# Nanobody substitutions at the surface of a RelE-family toxin

The surface covered by the nanobody ran across helical segments, their adjoining loops and a short stretch of strand, and mixed charged with nonpolar side chains. It belonged to the RelE-family toxin of a bacterial toxin-antitoxin system.

Target sequence: MIQSFGDRETERLSAREPVPSLDPRIARVALRKLRQIDAACRLEDLRIPPGNRLELLRVDRAGQYSIRINDQWRICFKWGDAGPEGVEIVDYH

Starting nanobody: QVQLVESGGGLVQPGGSLRLSCAASGFTFSNYIMYWVRQPPGKGLEWVSGIARKSNFIIYADSVEGRFTIIRDNDKKMVYLQMTSLKTEDTAVYYCAKGDDSVNNPELDYEGQGTQVTVSS

Predicted complex (target, then binder):
Amino acid sequence: MIQSFGDRETERLSAREPVPSLDPRIARVALRKLRQIDAACRLEDLRIPPGNRLELLRVDRAGQYSIRINDQWRICFKWGDAGPEGVEIVDYH
Amino acid sequence: QVQLVESGGGLVQPGGSLRLSCAASGFTFSNYIMYWVRQPPGKGLEWVSGIARKSNFIIYADSVEGRFTIIRDNDKKMVYLQMTSLKTEDTAVYYCAKGDDSVNNPELDYEGQGTQVTVSS
């Protein structure tokens, strides 16, 4: 279960509120992935599907993980003792 | 030596059902996420479904959700794919695949010959 969000827009999307700054097609995929993150029991569950490309991040986001929305957008988070924390949709231009 | 042996394929009419089986050996089966993938004629591999170690997290490709069911039996080292409401688009060679345990290198390990599923009127 998601414990916290890293920004207001991700929190709003997860609550099914409008996020006008986000392309509707990206928002739809992101919401599906947020539901998967919320349902995951272990970090490794997020390797399903393999297109998530679960990755441990370095440098700017060291200690965080990401899964892919597409080639540009990701969802980044920390995996805490009680579950995912600081969950944030990120533009990886 | 990792071995994955797929079986249960065949020729079936649209709307029909099949149950695929995958027998695993040569690794600690219960430690790995397992997948079904498929290769339609003249196309690359497509991911179909995945199942966590304890069957407590299961995801399907959009194209098969509601029609296919993945099941694993850790005691028998088996994974199954129950297919219903089959369509001509489901025609493919089906493989089971072992996930690796690397966080930064999530490759699928599939070594079987696969099992042919043909859906045709």
């Amino acid at each position: 279960m998601i414990q916290s969000f890293g920004d207001r827009e991700t929190e709003r999307l997860s609550a099914r509120e409008p996020v006008p700054s986000l392309d509707p097609r990206i928002a739809r995929v992101a919401l599906r992935k947020l539901r998967q993150i919320d349902a995951a029991c272990r970090l490794e569950d997020l390797r399903i599907p393999p297109g998530n490309r679960l990755e441990l991040l370095r440098v700017d986001r060291a200690g965080q993980y990401s899964i892919r929305i597409n080639d540009q957008w990701r969802i980044c988070f920390k995996w805490g003792d009680a579950g995912p924390e600081g969950v944030e949709i990120v533009d990886y231009h | 030596q990792v071995q994955l042996v797929e079986s249960g394929g065949g020729l079936v009419q649209p709307g029909g059902s099949l149950r695929l089986s995958c027998a695993a050996s040569g690794f600690t089966f219960s430690n790995y996420i397992m997948y079904w993938v498929r290769q339609p004629p003249g196309k690359g591999l497509e991911w179909v479904s995945g199942i966590a170690r304890k069957s407590n997290f299961i995801i399907y490709a959009d194209s098969v959700e509601g029609r296919f069911t993945i099941i694993r039996d850790n005691d028998k080292k088996m994974v199954y794919l129950q297919m219903t409401s089959l369509k001509t688009e489901d025609t493919a060679v089906y493989y089971c695949a072992k996930g690796d345990d690397s966080v930064n290198n999530p490759e699928l390990d599939y070594e079987g010959q696969g099992t042919q599923v043909t859906v045709s009127s």

All structures and binding effects were computed rather than measured, and may be mistaken. Residues were numbered sequentially along each chain, not by an antibody convention. Each candidate was made from, and compared with, the working design, meaning the best one so far.

## F57→H

Histidine at binder position 57 weakened the modelled interaction. It replaced a nonpolar ring with a smaller, polar one, but neither this candidate nor the starting design could be placed reliably on the target, so contacts offered no explanation.

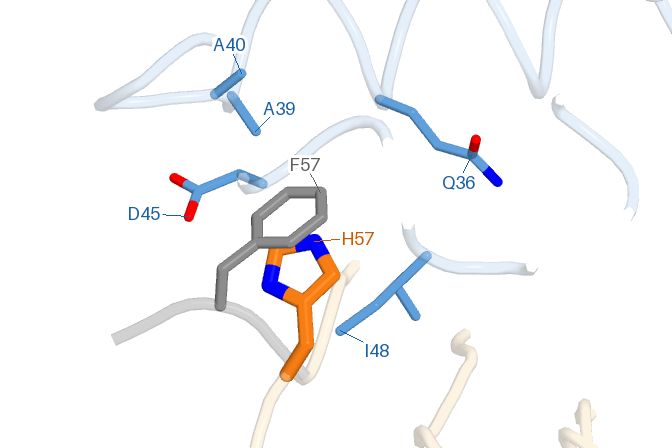
F57→H, with the old side chain in gray, the new one in orange and target residues, including Q36, D45 and I48, in blue. The close-ups each come from a single predicted structure, whose polar contacts are dashed; the text follows the consensus of the predictions, so the two can differ.

## I51→M/F57→V

This pair was inferior by the score. Binder position 51 became more flexible and position 57 lost its ring. The binding geometry remained uncertain, and the two effects could not be separated.

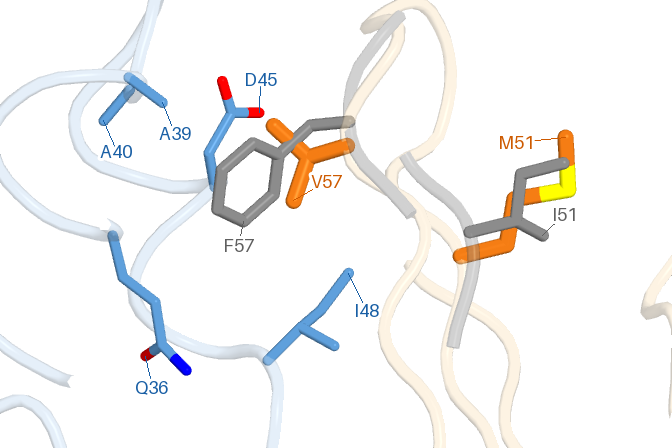
I51→M/F57→V with target Q36, A39, A40, D45 and I48.

## A52→L/R53→Y

The modelled interaction also weakened with A52→L/R53→Y. The substitutions added bulk and removed a positive charge from the binder, but no dependable structure showed which mattered.

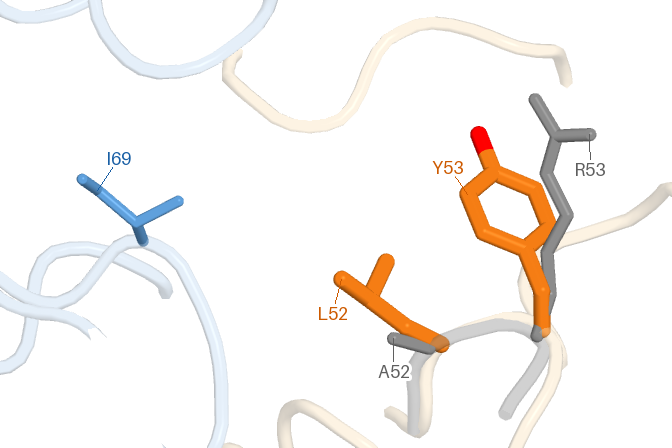
A52→L/R53→Y with target I69, the old binder overlaid on the new pose.

## I59→P

Proline at binder position 59 was inferior to isoleucine by the score. Proline restricts the backbone and lacks an amide hydrogen, although the uncertain placement left the cause open.

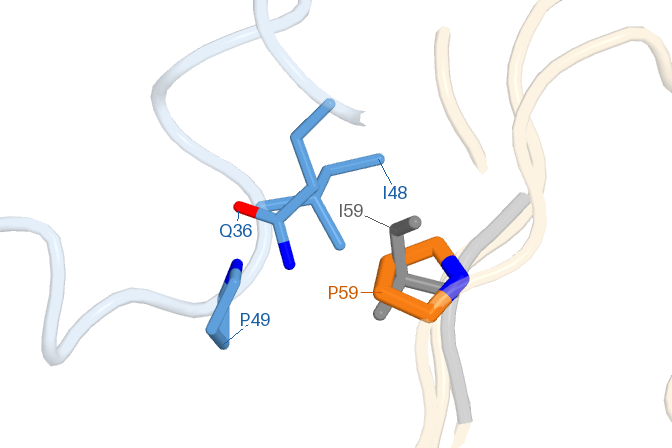
I59→P with target Q36, I48 and P49.

## F57→Y

With tyrosine at binder position 57, the modelled interaction became stronger, and this candidate became the working design. The nanobody now took a defined position, with the ring against target Q36, A39, A40, D45 and I48. Y57 also hydrogen-bonded to the backbone of target Q36, suggesting that the added hydroxyl helped to seat the ring.

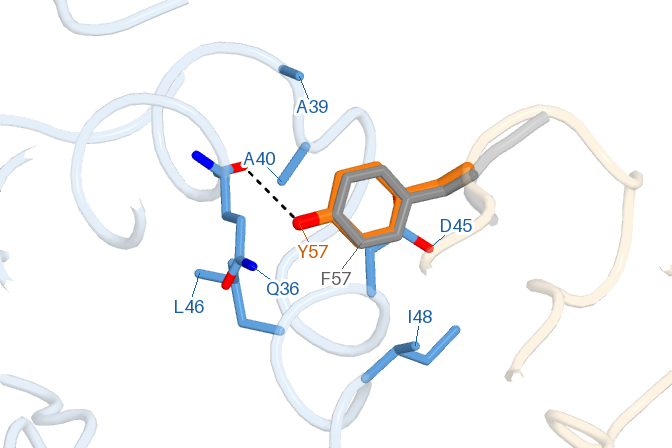
F57→Y with target Q36, A39, A40, D45, L46 and I48.

## K54→E

Reversing the charge at binder position 54 was superior by the score and was carried forward. Lysine had made no stable target contact, whereas glutamate formed a salt bridge with target R42, the likely source of the gain. Elsewhere, binder I33 came against target E44, while binder L108 lost contact with target P50.

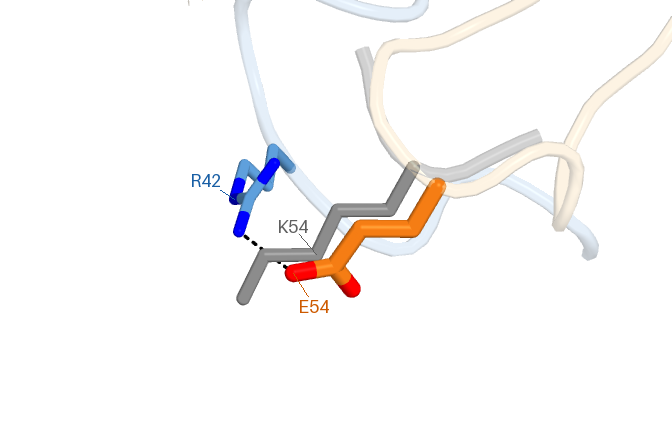
K54→E with target R42.

## D100→P/P106→Y

Together these substitutions made the modelled interaction much stronger, and both entered the working design. Binder D100 had lacked a consistent partner, but P100 rested against target R47. Binder P106 had touched target P50, whereas Y106 lay against target R53, and binder L108 regained its contact with target P50. Both new rings may have suited the broad surfaces of arginine side chains, although this comparison could not divide the credit.

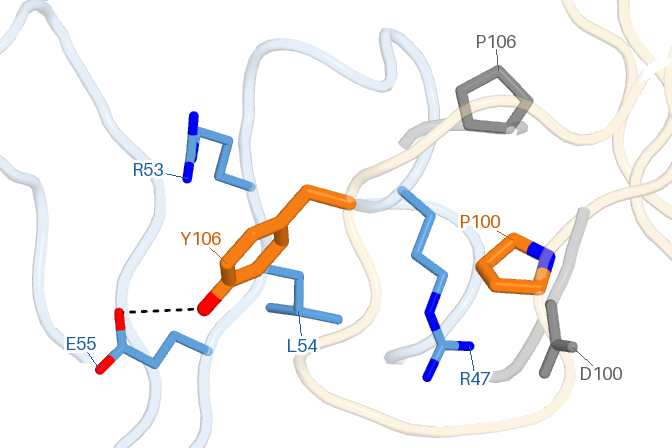
D100→P/P106→Y with target R47, R53, L54 and E55, the old binder overlaid on the new pose.

## Y57→W

Tryptophan at binder position 57 was far inferior by the score. It covered the same target residues as tyrosine, but its hydrogen bond went to the backbone of D45 instead of Q36. The larger ring may have fitted less well, and new contacts from binder I33, V103 and N105 did not compensate.

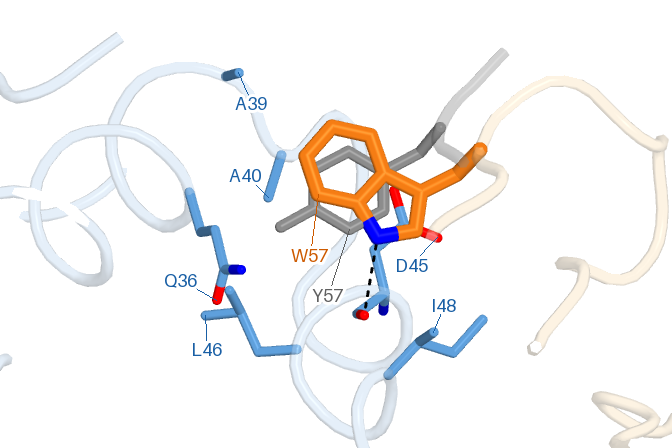
Y57→W with target Q36, A39, A40, D45 and I48.

## I33→E

The modelled interaction became much weaker with I33→E. Binder I33 had lain against target E44 and I48, while glutamate kept the I48 contact and formed a salt bridge with target R47. Binder P100 and V103 also gained contacts. Placing a carboxylate beside nonpolar I48 and near acidic E44 possibly cost more than these additions returned.

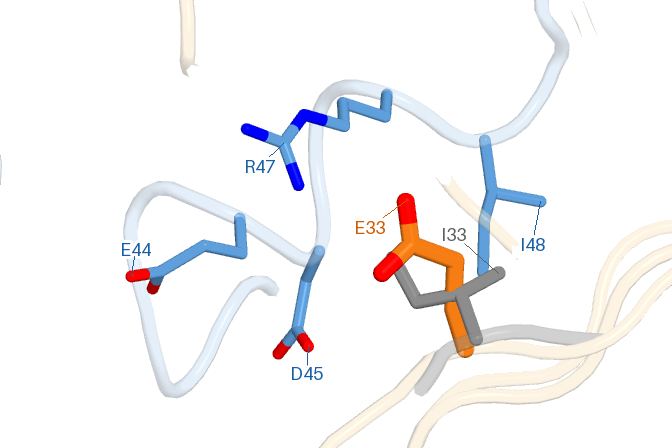
I33→E with target E44, D45, R47 and I48.

## R53→Y/Y57→N

This candidate was far inferior by the score and could no longer be positioned reliably. Binder R53 had formed a salt bridge with target E44 and leaned on target R42 despite their like charges, while binder Y57 had covered the patch around target Q36. Losing either the charge or the ring at 57 could have been responsible.

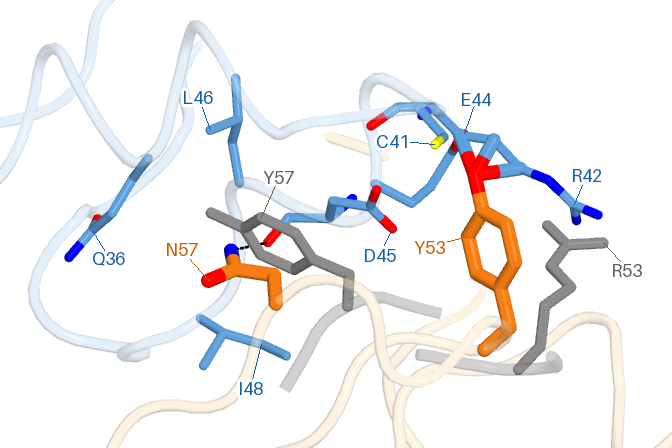
R53→Y/Y57→N with target Q36, R42, E44, D45 and I48.

## Y106→W

Tryptophan at binder position 106 left the modelled interaction essentially unchanged, so tyrosine stayed. The new residue kept the contact with target R53 and added hydrogen bonds to the backbone of target R53 and L54. Either aromatic ring appeared adequate, and the extra bonds brought no evident benefit.

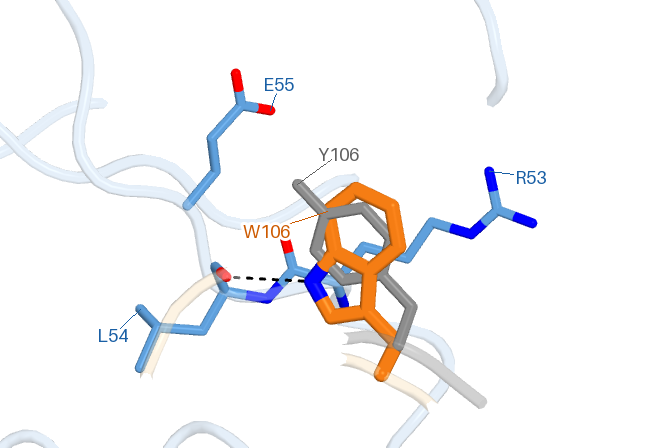
Y106→W with target R53, L54 and E55.

## I33→P

Proline at binder position 33 weakened the modelled interaction sharply. It still touched target I48 but no longer reached E44, and binder P100 gained a backbone hydrogen bond to target R47. Reduced packing, perhaps compounded by backbone strain, was a plausible cause.

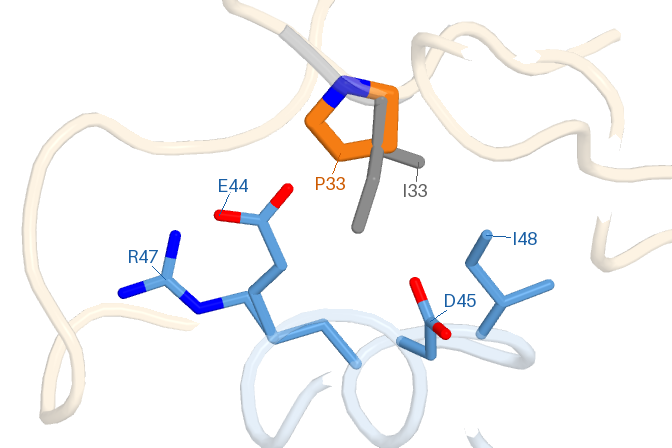
I33→P with target E44, D45, R47 and I48.

## N104→T

By the score, N104→T was about level with the working design, and it was not retained. Neither residue engaged the target consistently, in keeping with a minor role for this binder position.

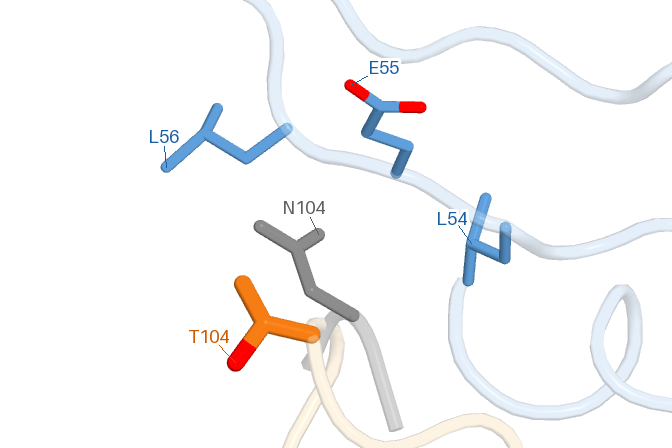
N104→T with target L54, E55 and L56.

## P100→E

Glutamate at binder position 100 gave a weaker modelled interaction. Proline's packing against target R47 gave way to a backbone hydrogen bond, with no salt bridge despite the opposite charges. New contacts from binder V103 to target L54, E55 and Y65 did not offset the change, suggesting that proline's shape or rigidity was useful.

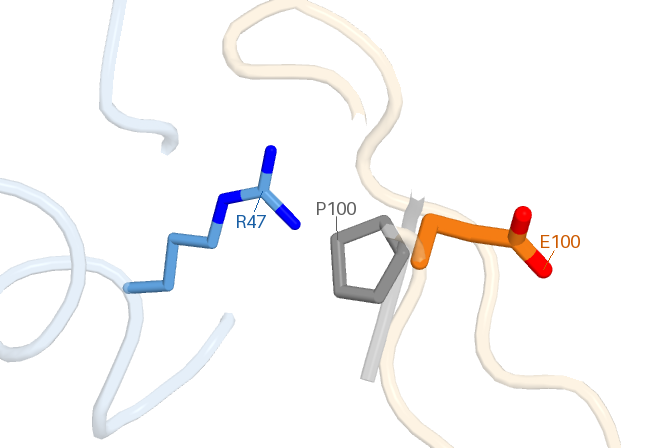
P100→E with target R47.

## G50→Y

The G50→Y candidate was markedly inferior by the score. Binder G50 had only grazed target I48, whereas tyrosine pressed against it and the nanobody shifted. Binder I33 traded target E44 for D45, binder R53 gained target C41 and D45, and binder Y35 lost both its hydrogen bond to the target R47 backbone and its contact with P50. Glycine had probably left room for the surfaces to meet closely.

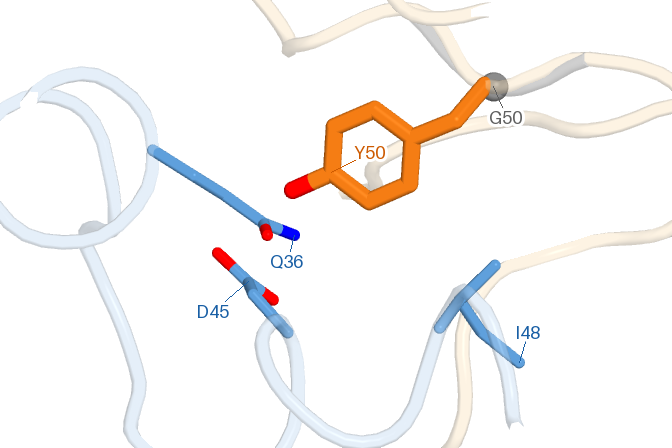
G50→Y with target Q36, D45 and I48, the old binder overlaid on the new pose.

## I33→T

Threonine at binder position 33 made the modelled interaction weaker. The smaller, more polar side chain kept target I48 but lost E44, and binder I59 parted from target Q36, although binder P100 and V103 gained contacts. Every replacement of I33 had lost the E44 contact, which pointed to a preference for isoleucine's nonpolar bulk.

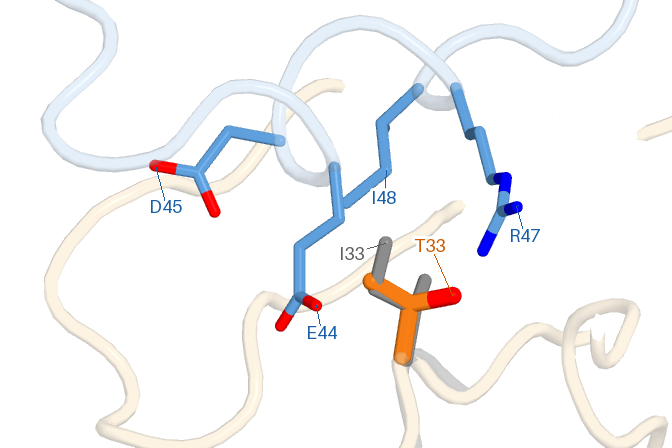
I33→T with target E44, D45, R47 and I48.

## Y57→F/S102→Y

The modelled interaction stayed about the same with this pair, which was not adopted. Binder F57 preserved the ring contacts but lost the hydrogen bond to target Q36. Binder Y102 kept serine's backbone hydrogen bond to target R47, and binder V103 reached target E55. The hydroxyl at 57 may have mattered less than in the starting design, or Y102 may have offset its loss.

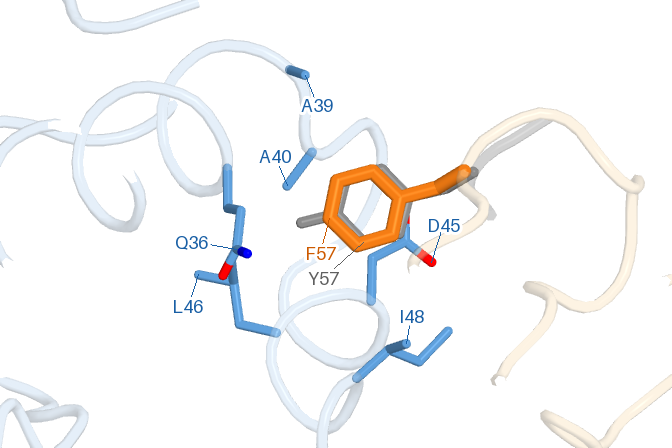
Y57→F with target Q36, A39, A40, D45 and I48.

## Final design and interface preferences

The best design carried K54→E/F57→Y/D100→P/P106→Y. It was far superior to the start by the score, and its interface was predicted with moderate confidence.

Final nanobody: QVQLVESGGGLVQPGGSLRLSCAASGFTFSNYIMYWVRQPPGKGLEWVSGIARESNYIIYADSVEGRFTIIRDNDKKMVYLQMTSLKTEDTAVYYCAKGPDSVNNYELDYEGQGTQVTVSS

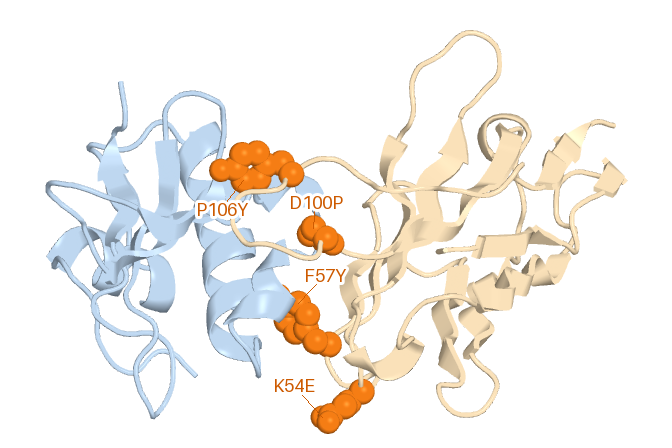
The whole final complex, with the target in pale blue, the binder in pale orange and side chains that differ from the start as orange spheres.

The predictions favored a nonpolar and aromatic cover over target I48, P49 and P50, supplied by binder I33, Y35, W47, Y57, I59 and L108. Isoleucine was preferred at 33, glycine over a bulky ring at 50, and tyrosine at 57, although phenylalanine matched it when accompanied by Y102. Proline at 100 and either tyrosine or tryptophan at 106 suited target R47 and R53, respectively.

Around this core, binder E54, R53 and D62 formed salt bridges with target R42, E44 and R32, respectively, though only position 54 was tested alone. The predictions disfavored histidine or tryptophan at binder position 57, proline at 33 or 59, polar residues at 33 and glutamate at 100. Overall, they favored preserving the fit around target I48 over adding contacts elsewhere.